Substitutions in a minibinder against a bacterial methyltransferase domain

The target is a bacterial methyltransferase small domain-containing protein.

Target sequence: MTDPFPLPRPPFGRRASRAALWSLLSQQERLMDSLLVIDDAWSASRALQPIERGSRLLWQGDWHNGRQVVAAIKRRLRPSATGFADYRRQRGRQVRAVNAVLVALTSQYDVELRRAPDVQQACREAYGPPTGDRLVPLQELLGVIGAHQLRRRGVEVPALGARIHPHYGVFAPTRSEYVELVANTPSRSERAFDIGTGTGVLAAVLARRGLRVTATDLDPRAVECARDNFRRLNLPADVLRTDLFPPGRADLIVCNPPWIPARPITPLDRAVYDEDSRMLTRFLDGARHHLEPGGEVWLILSDLAEHLGLRSRADLLAMVDRAGLIVAGRADIATRHRRSWDRGDALAAARGKEVTSLWRLAEVDRPPGS

Starting binder: MSAEEELEELEKRVDSDESAEKILRDYTKILASLLPGLPAEDWFERMSERLRRRGKEEEAKGYLKYLIRYLRKILRR

Modelled complex:
Amino acid sequence: MTDPFPLPRPPFGRRASRAALWSLLSQQERLMDSLLVIDDAWSASRALQPIERGSRLLWQGDWHNGRQVVAAIKRRLRPSATGFADYRRQRGRQVRAVNAVLVALTSQYDVELRRAPDVQQACREAYGPPTGDRLVPLQELLGVIGAHQLRRRGVEVPALGARIHPHYGVFAPTRSEYVELVANTPSRSERAFDIGTGTGVLAAVLARRGLRVTATDLDPRAVECARDNFRRLNLPADVLRTDLFPPGRADLIVCNPPWIPARPITPLDRAVYDEDSRMLTRFLDGARHHLEPGGEVWLILSDLAEHLGLRSRADLLAMVDRAGLIVAGRADIATRHRRSWDRGDALAAARGKEVTSLWRLAEVDRPPGS
Amino acid sequence: MSAEEELEELEKRVDSDESAEKILRDYTKILASLLPGLPAEDWFERMSERLRRRGKEEEAKGYLKYLIRYLRKILRR
């Protein structure tokens, strides 16, 4: 079974219909070979054996014990590869194994396990109105709960002097070095676009600096999140759902695209991974068409891809050149990673040397000269 | 006895020394009473073969207990 429970769709409160019972029978037959029911008697090591044979495990034990089993599976499968390709294979194996442990989530967003928390609001935020009973990975549900808590608490952003409240599925600015670059780089611009705005954090910084900002994102979750953060900050909201560029032109176009040119493994990986540098390429190729004369592009990237051997500095500069742009300047900031030479993270050495840059790009032959 | 009451008794029997196959057969009879068009013998044979292929009686019974509990929940709605 590749998805959670297929939902027989009776309206809430309706008695079971023959159609619902027939759907249940079909589901039972399909699940017989691959779904194993487990409980508090099961350790992570015992669980891994059927997982490796392709089984999915329905957890029926105590909530906290289920969390411990999933955490132990995650630790046992922690990537330790020194090369990025091997790291990604090991990460993929870890993700599949962790997600093989499922819990039942009712049509009222209840988890009927001992000591299970109230997850109703967290699930409404992540999934919308309930559509019926389903099985979900326990790890996914833990992420939904965590996202709810983070949304309530907010993330402190020193460069903004305020908190940003990320929504489920939208990349949180828990690392704010790149925000400082946007806050501190001089500009005379009055009109800005923030492309791929996410939580709206960069757009908020620009608006606080006095620019009139239009923020865009293709993801409706990000658009809603950015609008919510602008409202919380008492900033005028001009956030559009669109593929990259809004209509018109701006003096300043800002983009913080995903930094690593690799295929996403999980949905949240799209904030970090940009397969074949697709978004970066499309952004650069389109940017000059949306610049006012004399305008600038601010491209925020780290050199992590260079350290991993995935995209050279020369390749990046060639992309800029093909887009009809030149480098007018660059500002750098060292990335504040927790230092961990012993974490087993294949990225650790590269992250220890990671520098985040704001690249100031301008059109070739732009008038007037300043 | 209602189907829900029969399922309640069947659930208790899962924890007994009765075989998973016998539990499945009685579960199938209850399903047939709920779905008159069910090809019950054919369905039982397919499910029984799949239970045997899992290999472990304990695991088969764990799955049957889940099926029984879930059907009881549906019938109570």
């Amino acid at each position: 079974m590749t998805d959670p429970f297929p939902l027989p769709r009776p309206p809430f409160g309706r008695r079971a219909s023959r159609a619902a019972l027939w759907s249940l029978l079909s589901q039972q037959e399909r699940l017989m070979d691959s779904l194993l029911v487990i409980d508090d008697a099961w350790s992570a090591s015992r669980a891994l054996q059927p997982i490796e044979r392709g089984s999915r495990l329905l957890w029926q034990g105590d909530w906290h014990n289920g969390r411990q089993v999933v955490a132990a599976i995650k630790r046992r499968l922690r990537p330790s590869a020194t090369g990025f390709a091997d790291y990604r294979r090991q990460r993929g194996r870890q993700v599949r194994a962790v997600n093989a442990v499922l819990v039942a989530l009712t049509s009222q967003y209840d988890v009927e396990l001992r000591r299970a928390p109230d997850v109703q609001q967290a699930c409404r935020e992540a999934y919308g109105p309930p559509t019926g009973d389903r099985l979900v990975p326990l790890q996914e549900l833990l992420g939904v709960i965590g996202a709810h808590q983070l949304r309530r608490r907010g993330v402190e952003v020193p460069a903004l002097g305020a908190r940003i409240h990320p929504h489920y599925g939208v990349f949180a600015p828990t690392r704010s070095e790149y925000v400082e670059l946007v806050a501190n780089t001089p500009s005379r611009s009055e009109r800005a676009f923030d492309i791929g705005t996410g939580t709206g954090v960069l757009a908020a910084v620009l608006a606080r600096r006095g620019l009139r900002v239009t923020a865009t994102d293709l993801d409706p979750r990000a658009v809603e999140c950015a609008r919510d953060n602008f409202r919380r900050l008492n900033l005028p909201a001009d956030v559009l759902r669109t593929d990259l560029f809004p209509p018109g032109r701006a003096d300043l176009i800002v983009c913080n695209p995903p930094w690593i040119p690799a295929r996403p493994i999980t949905p949240l990986d799209r904030a970090v991974y940009d397969e074949d540098s697709r978004m970066l390429t499309r952004f650069l190729d389109g940017a000059r068409h949306h610049l006012e004369p004399g305008g600038e592009v601010w491209l925020i990237l780290s050199d992590l891809a260079e350290h991993l051997g995935l995209r050279s500095r020369a390749d990046l500069l060639a992309m800029v050149d093909r887009a009809g742009l030149i480098v007018a300047g660059r500002a750098d900031i060292a990335t504040r990673h927790r230092r961990s030479w012993d974490r087993g993270d294949a990225l650790a050495a590269a992250r220890g040397k990671e520098v985040t840059s704001l690249w100031r790009l301008a059109e070739v032959d732009r008038p007037p000269g300043s | 006895m209602s189907a829900e009451e029969e399922l309640e008794e069947l659930e208790k029997r899962v924890d007994s020394d009765e075989s998973a196959e016998k539990i499945l057969r009685d579960y199938t009879k209850i399903l047939a009473s709920l779905l008159p068009g069910l090809p019950a013998e054919d369905w039982f044979e397919r499910m029984s073969e799949r239970l045997r292929r899992r290999g472990k009686e304990e695991e088969a019974k764990g799955y049957l207990k889940y099926l029984i509990r879930y059907l009881r929940k549906i019938l109570r709605r």

All structures and binding outcomes here are computed predictions, and none has been measured.

1. Is M47Y with R50N a neutral change for binding? No, it is predicted to be detrimental. In the starting binder's helix 3, M47 lies against target Q28, E29 and M32, while R50 forms salt bridges with target E29 and D33. Asparagine gives up that charge and tyrosine adds a rigid ring, but the variant has no reliable pose to show which matters. The starting design remains the template, the best design so far.

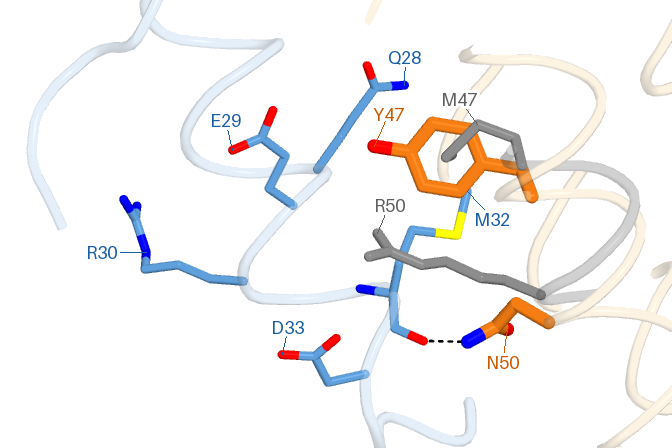
R50N and M47Y beside target Q28, E29, M32 and D33, with old side chains gray, new ones orange and target residues blue. These views use one predicted model apiece and draw its polar contacts as dashes; some don't hold up in repeat predictions, and the text doesn't count them.

2. Is the L35Y variant a stronger binder than the template? Yes, it is predicted to be stronger. The binder's loop leucine touches target R18, L21, W22 and L25. In a shifted pose, tyrosine instead meets target L7, P8, P10 and F12 and hydrogen bonds to the P8 backbone. An aromatic ring that can also hydrogen bond plausibly suits this proline-rich loop. L35Y joins the template.

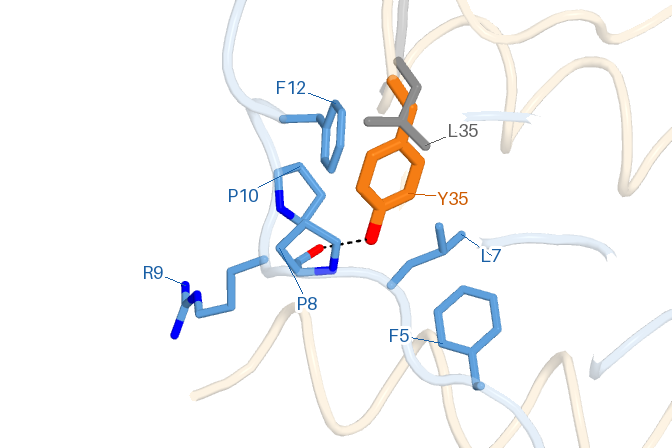
L35Y near target L7, P8, P10 and F12, with the old binder laid onto the new pose.

3. How does E59H with Y66R fare against the target? It fares far worse in the prediction. In helix 4 of the template, E59 rests on target L36, and Y66 covers target V37 and L58. Arginine may be a poor match for that nonpolar patch, though the variant's pose is too uncertain to confirm it. Neither is kept.

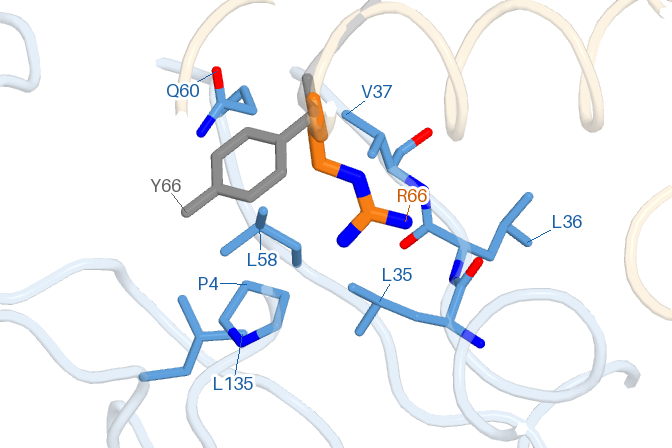
Y66R near target V37 and L58, with the variant laid onto the earlier design's pose.

4. What happens to binding if R50S and Y70E go in? Predicted binding decreases. Serine in helix 3 hydrogen bonds to target D33 but cannot replace arginine's salt bridges to D33 and E29. In helix 4, Y70 touches target F5 and hydrogen bonds to D133, whereas glutamate puts a negative charge beside that aspartate. Either could hurt, and the template stands.

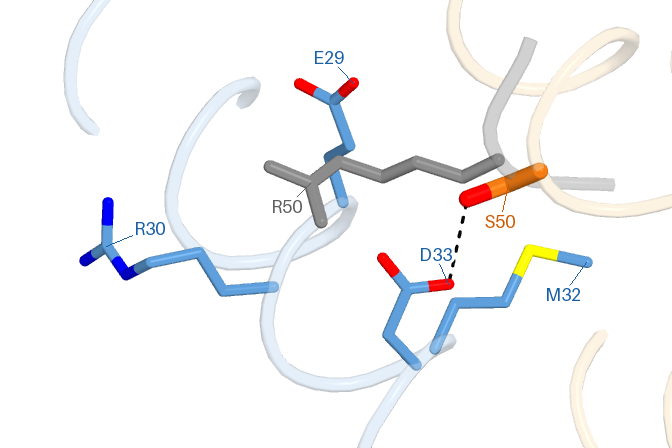
R50S beside target E29, M32 and D33.

5. Good or bad for binding: M47Q? Bad, by prediction. The binder's methionine in helix 3 nestles against target E29 and M32, while the glutamine variant cannot be placed with confidence. Glutamine is similar in length but polar, so this lone substitution suggests that the site favors a nonpolar side chain. M47 stays.

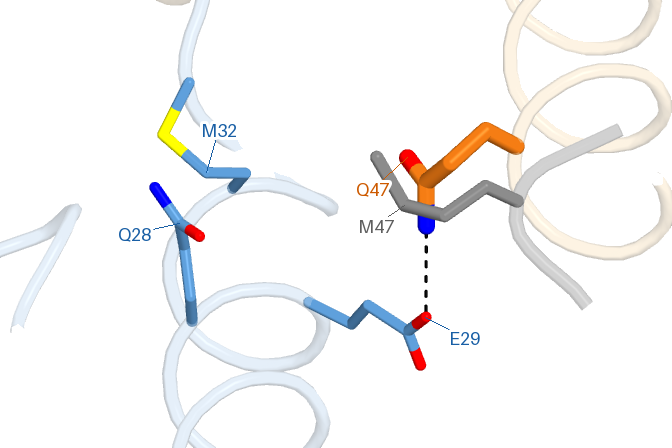
M47Q beside target Q28, E29 and M32.

6. Is L38V with Y63I neutral for binding? No, the predicted benefit is large. At binder loop position 38, valine touches target L21 where leucine touches L25. In helix 4, isoleucine gives up tyrosine's hydrogen bond to the target Q28 backbone, but keeps target L31 and M32 and adds L35, a nonpolar cluster that may suit it. Binder Y27 and W43 also gain hydrogen bonds to target Q28 and E29, respectively. The credit cannot be divided, and both substitutions enter the template.

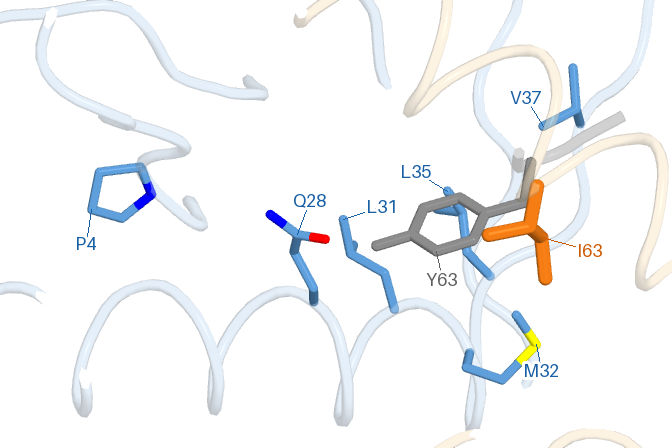
Y63I among target Q28, L31, M32 and L35.

7. Does G62F with L64F make a stronger binder? No, it is predicted to be much weaker. In helix 4, G62 only grazes target V37, while F62 reaches target L58 and Q60. Position 64 touches target M32 either way. The pose moves, and binder Y70 and K73 lose their hydrogen bond to target D133 and salt bridge to E112, respectively. The added bulk may push the helix out of place. Both are dropped.

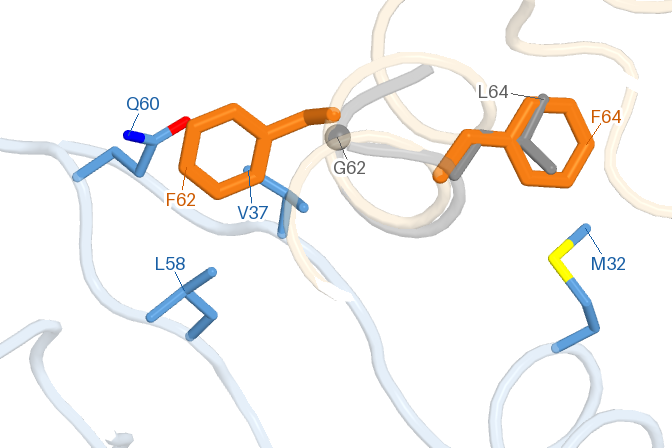
G62F and L64F near target M32, V37, L58 and Q60, with the old binder laid onto the new pose.

8. How does Y35M with G62M compare with the template? It is modelled to fare far worse. At binder loop position 35, methionine touches target L21 and L25 but loses tyrosine's contact with P10 and hydrogen bond to the P8 backbone. In helix 4, M62 reaches target L58, and the pose shifts again. Position 62 may have little room, although neither larger residue is tried alone. The template is unchanged.

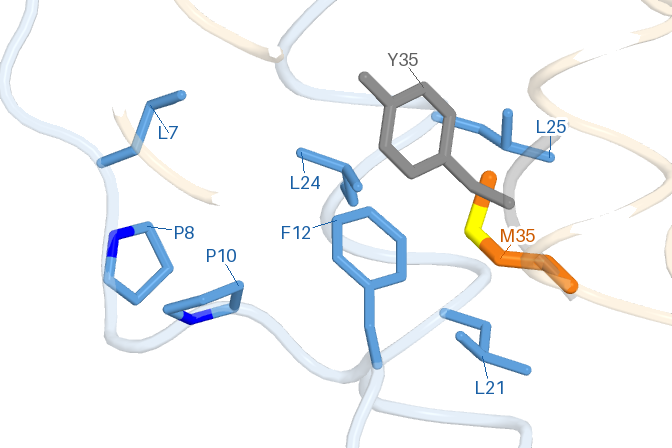
Y35M near target P8, P10, L21 and L25.

9. What do V38W and W43K do to binding? Binding is expected to decrease. In the binder's loop, W38 touches target L25 in place of valine's L21. In helix 3, W43 spreads over target L25, Q28 and E29 and hydrogen bonds to E29, while lysine offers only a salt bridge to E29. The pose shifts, and binder Y35 leaves target P10. Charge may not make up for the ring's broad surface. Neither is retained.

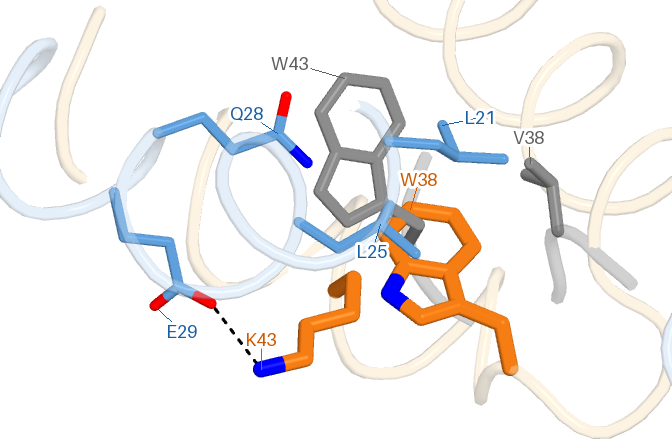
W43K and V38W near target L21, L25, Q28 and E29.

10. Are L34Q and R50H good or bad for binding? The prediction says bad. Binder L34, at the end of helix 2, leans on target P10, whereas glutamine finds no lasting partner. In helix 3, H50 keeps arginine's packing against target E29, M32 and D33, but trades the salt bridges for a hydrogen bond to D33. Histidine is shorter and mostly uncharged, which may contribute. The template keeps L34 and R50.

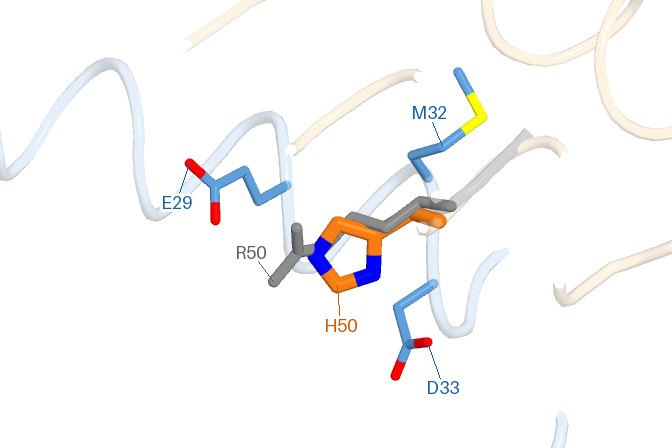
R50H beside target E29, M32 and D33.

11. Is L31M with R50K a neutral change? No, it is computed to be detrimental. In helix 2, binder L31 just brushes target L25, while methionine contacts L24. K50 in helix 3 keeps the salt bridge to target D33 but loses the one to E29. Arginine's broad charged tip may span these acids better, though every replacement of R50 comes paired with another substitution. Both are set aside.

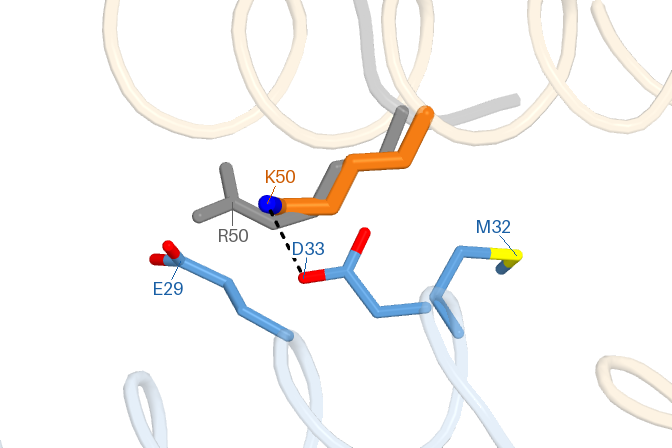
R50K beside target E29, M32 and D33.

12. Is the variant with L34F and M47A stronger than the template? No, it is far weaker in the model. In helix 2, F34 gives up leucine's contact with target P10 and scarcely reaches R14. In helix 3, alanine retains target M32 but loses Q28 and E29. Together with the tyrosine and glutamine results, this suggests that position 47 favors a long, flexible, nonpolar side chain, though L34F may share the blame. Neither carries forward.

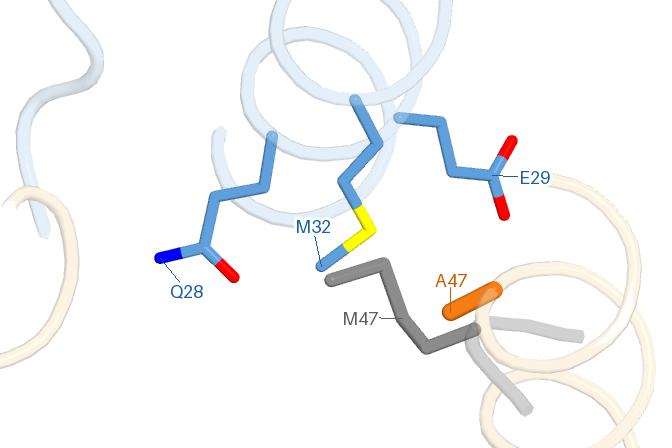
M47A beside target Q28, E29 and M32.

13. How does V38L with L51I fare? It is predicted to fare better. Restoring leucine in the binder's loop moves its contact from target L21 to L25. In helix 3, isoleucine settles against target M32, which L51 hardly reaches. Binder L34 also gains contact with target F12 and a backbone hydrogen bond with G13, while Y35 bonds to the P10 backbone. A closer fit at either site could explain the gain, and both substitutions join the template.

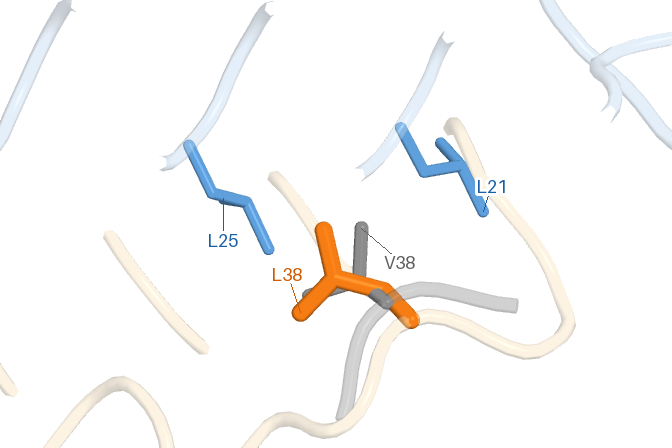
V38L near target L21 and L25.

14. What happens to binding with W43V and R53K? Predicted binding falls sharply. Both sit in helix 3. Valine still touches target L25, but loses tryptophan's contact with E29 and its hydrogen bonds to E29 and the L25 backbone. K53 does not maintain arginine's salt bridge to target D33, and binder L34 loses target F12 and G13. As in step 9, losing the large ring is a plausible cause, but it is not isolated. The template stands.

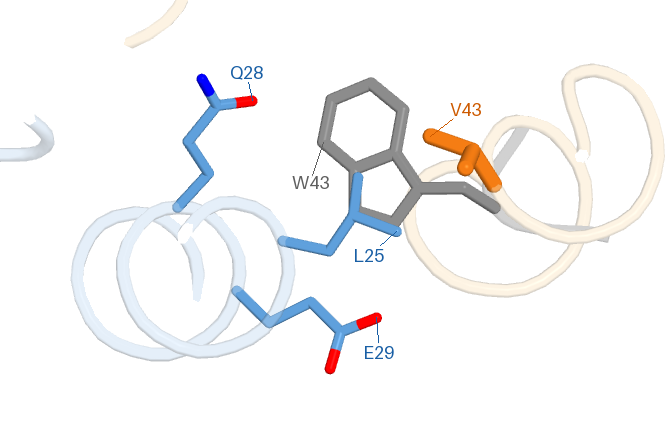
W43V beside target L25, Q28 and E29.

The best design overall comes from step 13. It carries L35Y, L51I and Y63I, and is predicted to bind far better than the starting design.

Final binder: MSAEEELEELEKRVDSDESAEKILRDYTKILASLYPGLPAEDWFERMSERIRRRGKEEEAKGILKYLIRYLRKILRR

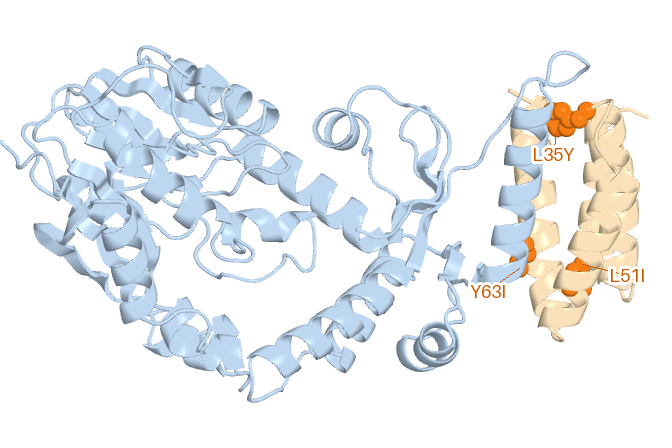
The final complex, with the target pale blue, the binder pale orange and side chains that differ from the start as orange spheres.

What does this target want from a binder? The predictions favor nonpolar packing around target M32, supplied by binder M47, I51, I63 and L64. They favor tyrosine at binder position 35 and leucine at 34 against the target loop around P10 and F12, and tryptophan at 43 across target L25 and E29. Arginines at binder positions 50 and 53 suit the acidic patch of target E29 and D33. Along helix 4, Y66 covers target L58, while Y70 and K73 pair with target D133 and E112.

The predictions argue against glutamine in place of binder M47. Less certainly, since these substitutions come in pairs, they disfavor tyrosine or alanine at 47, bulk at 62, arginine at 66, an acid at 70, and replacing L34, Y35, W43 or R50.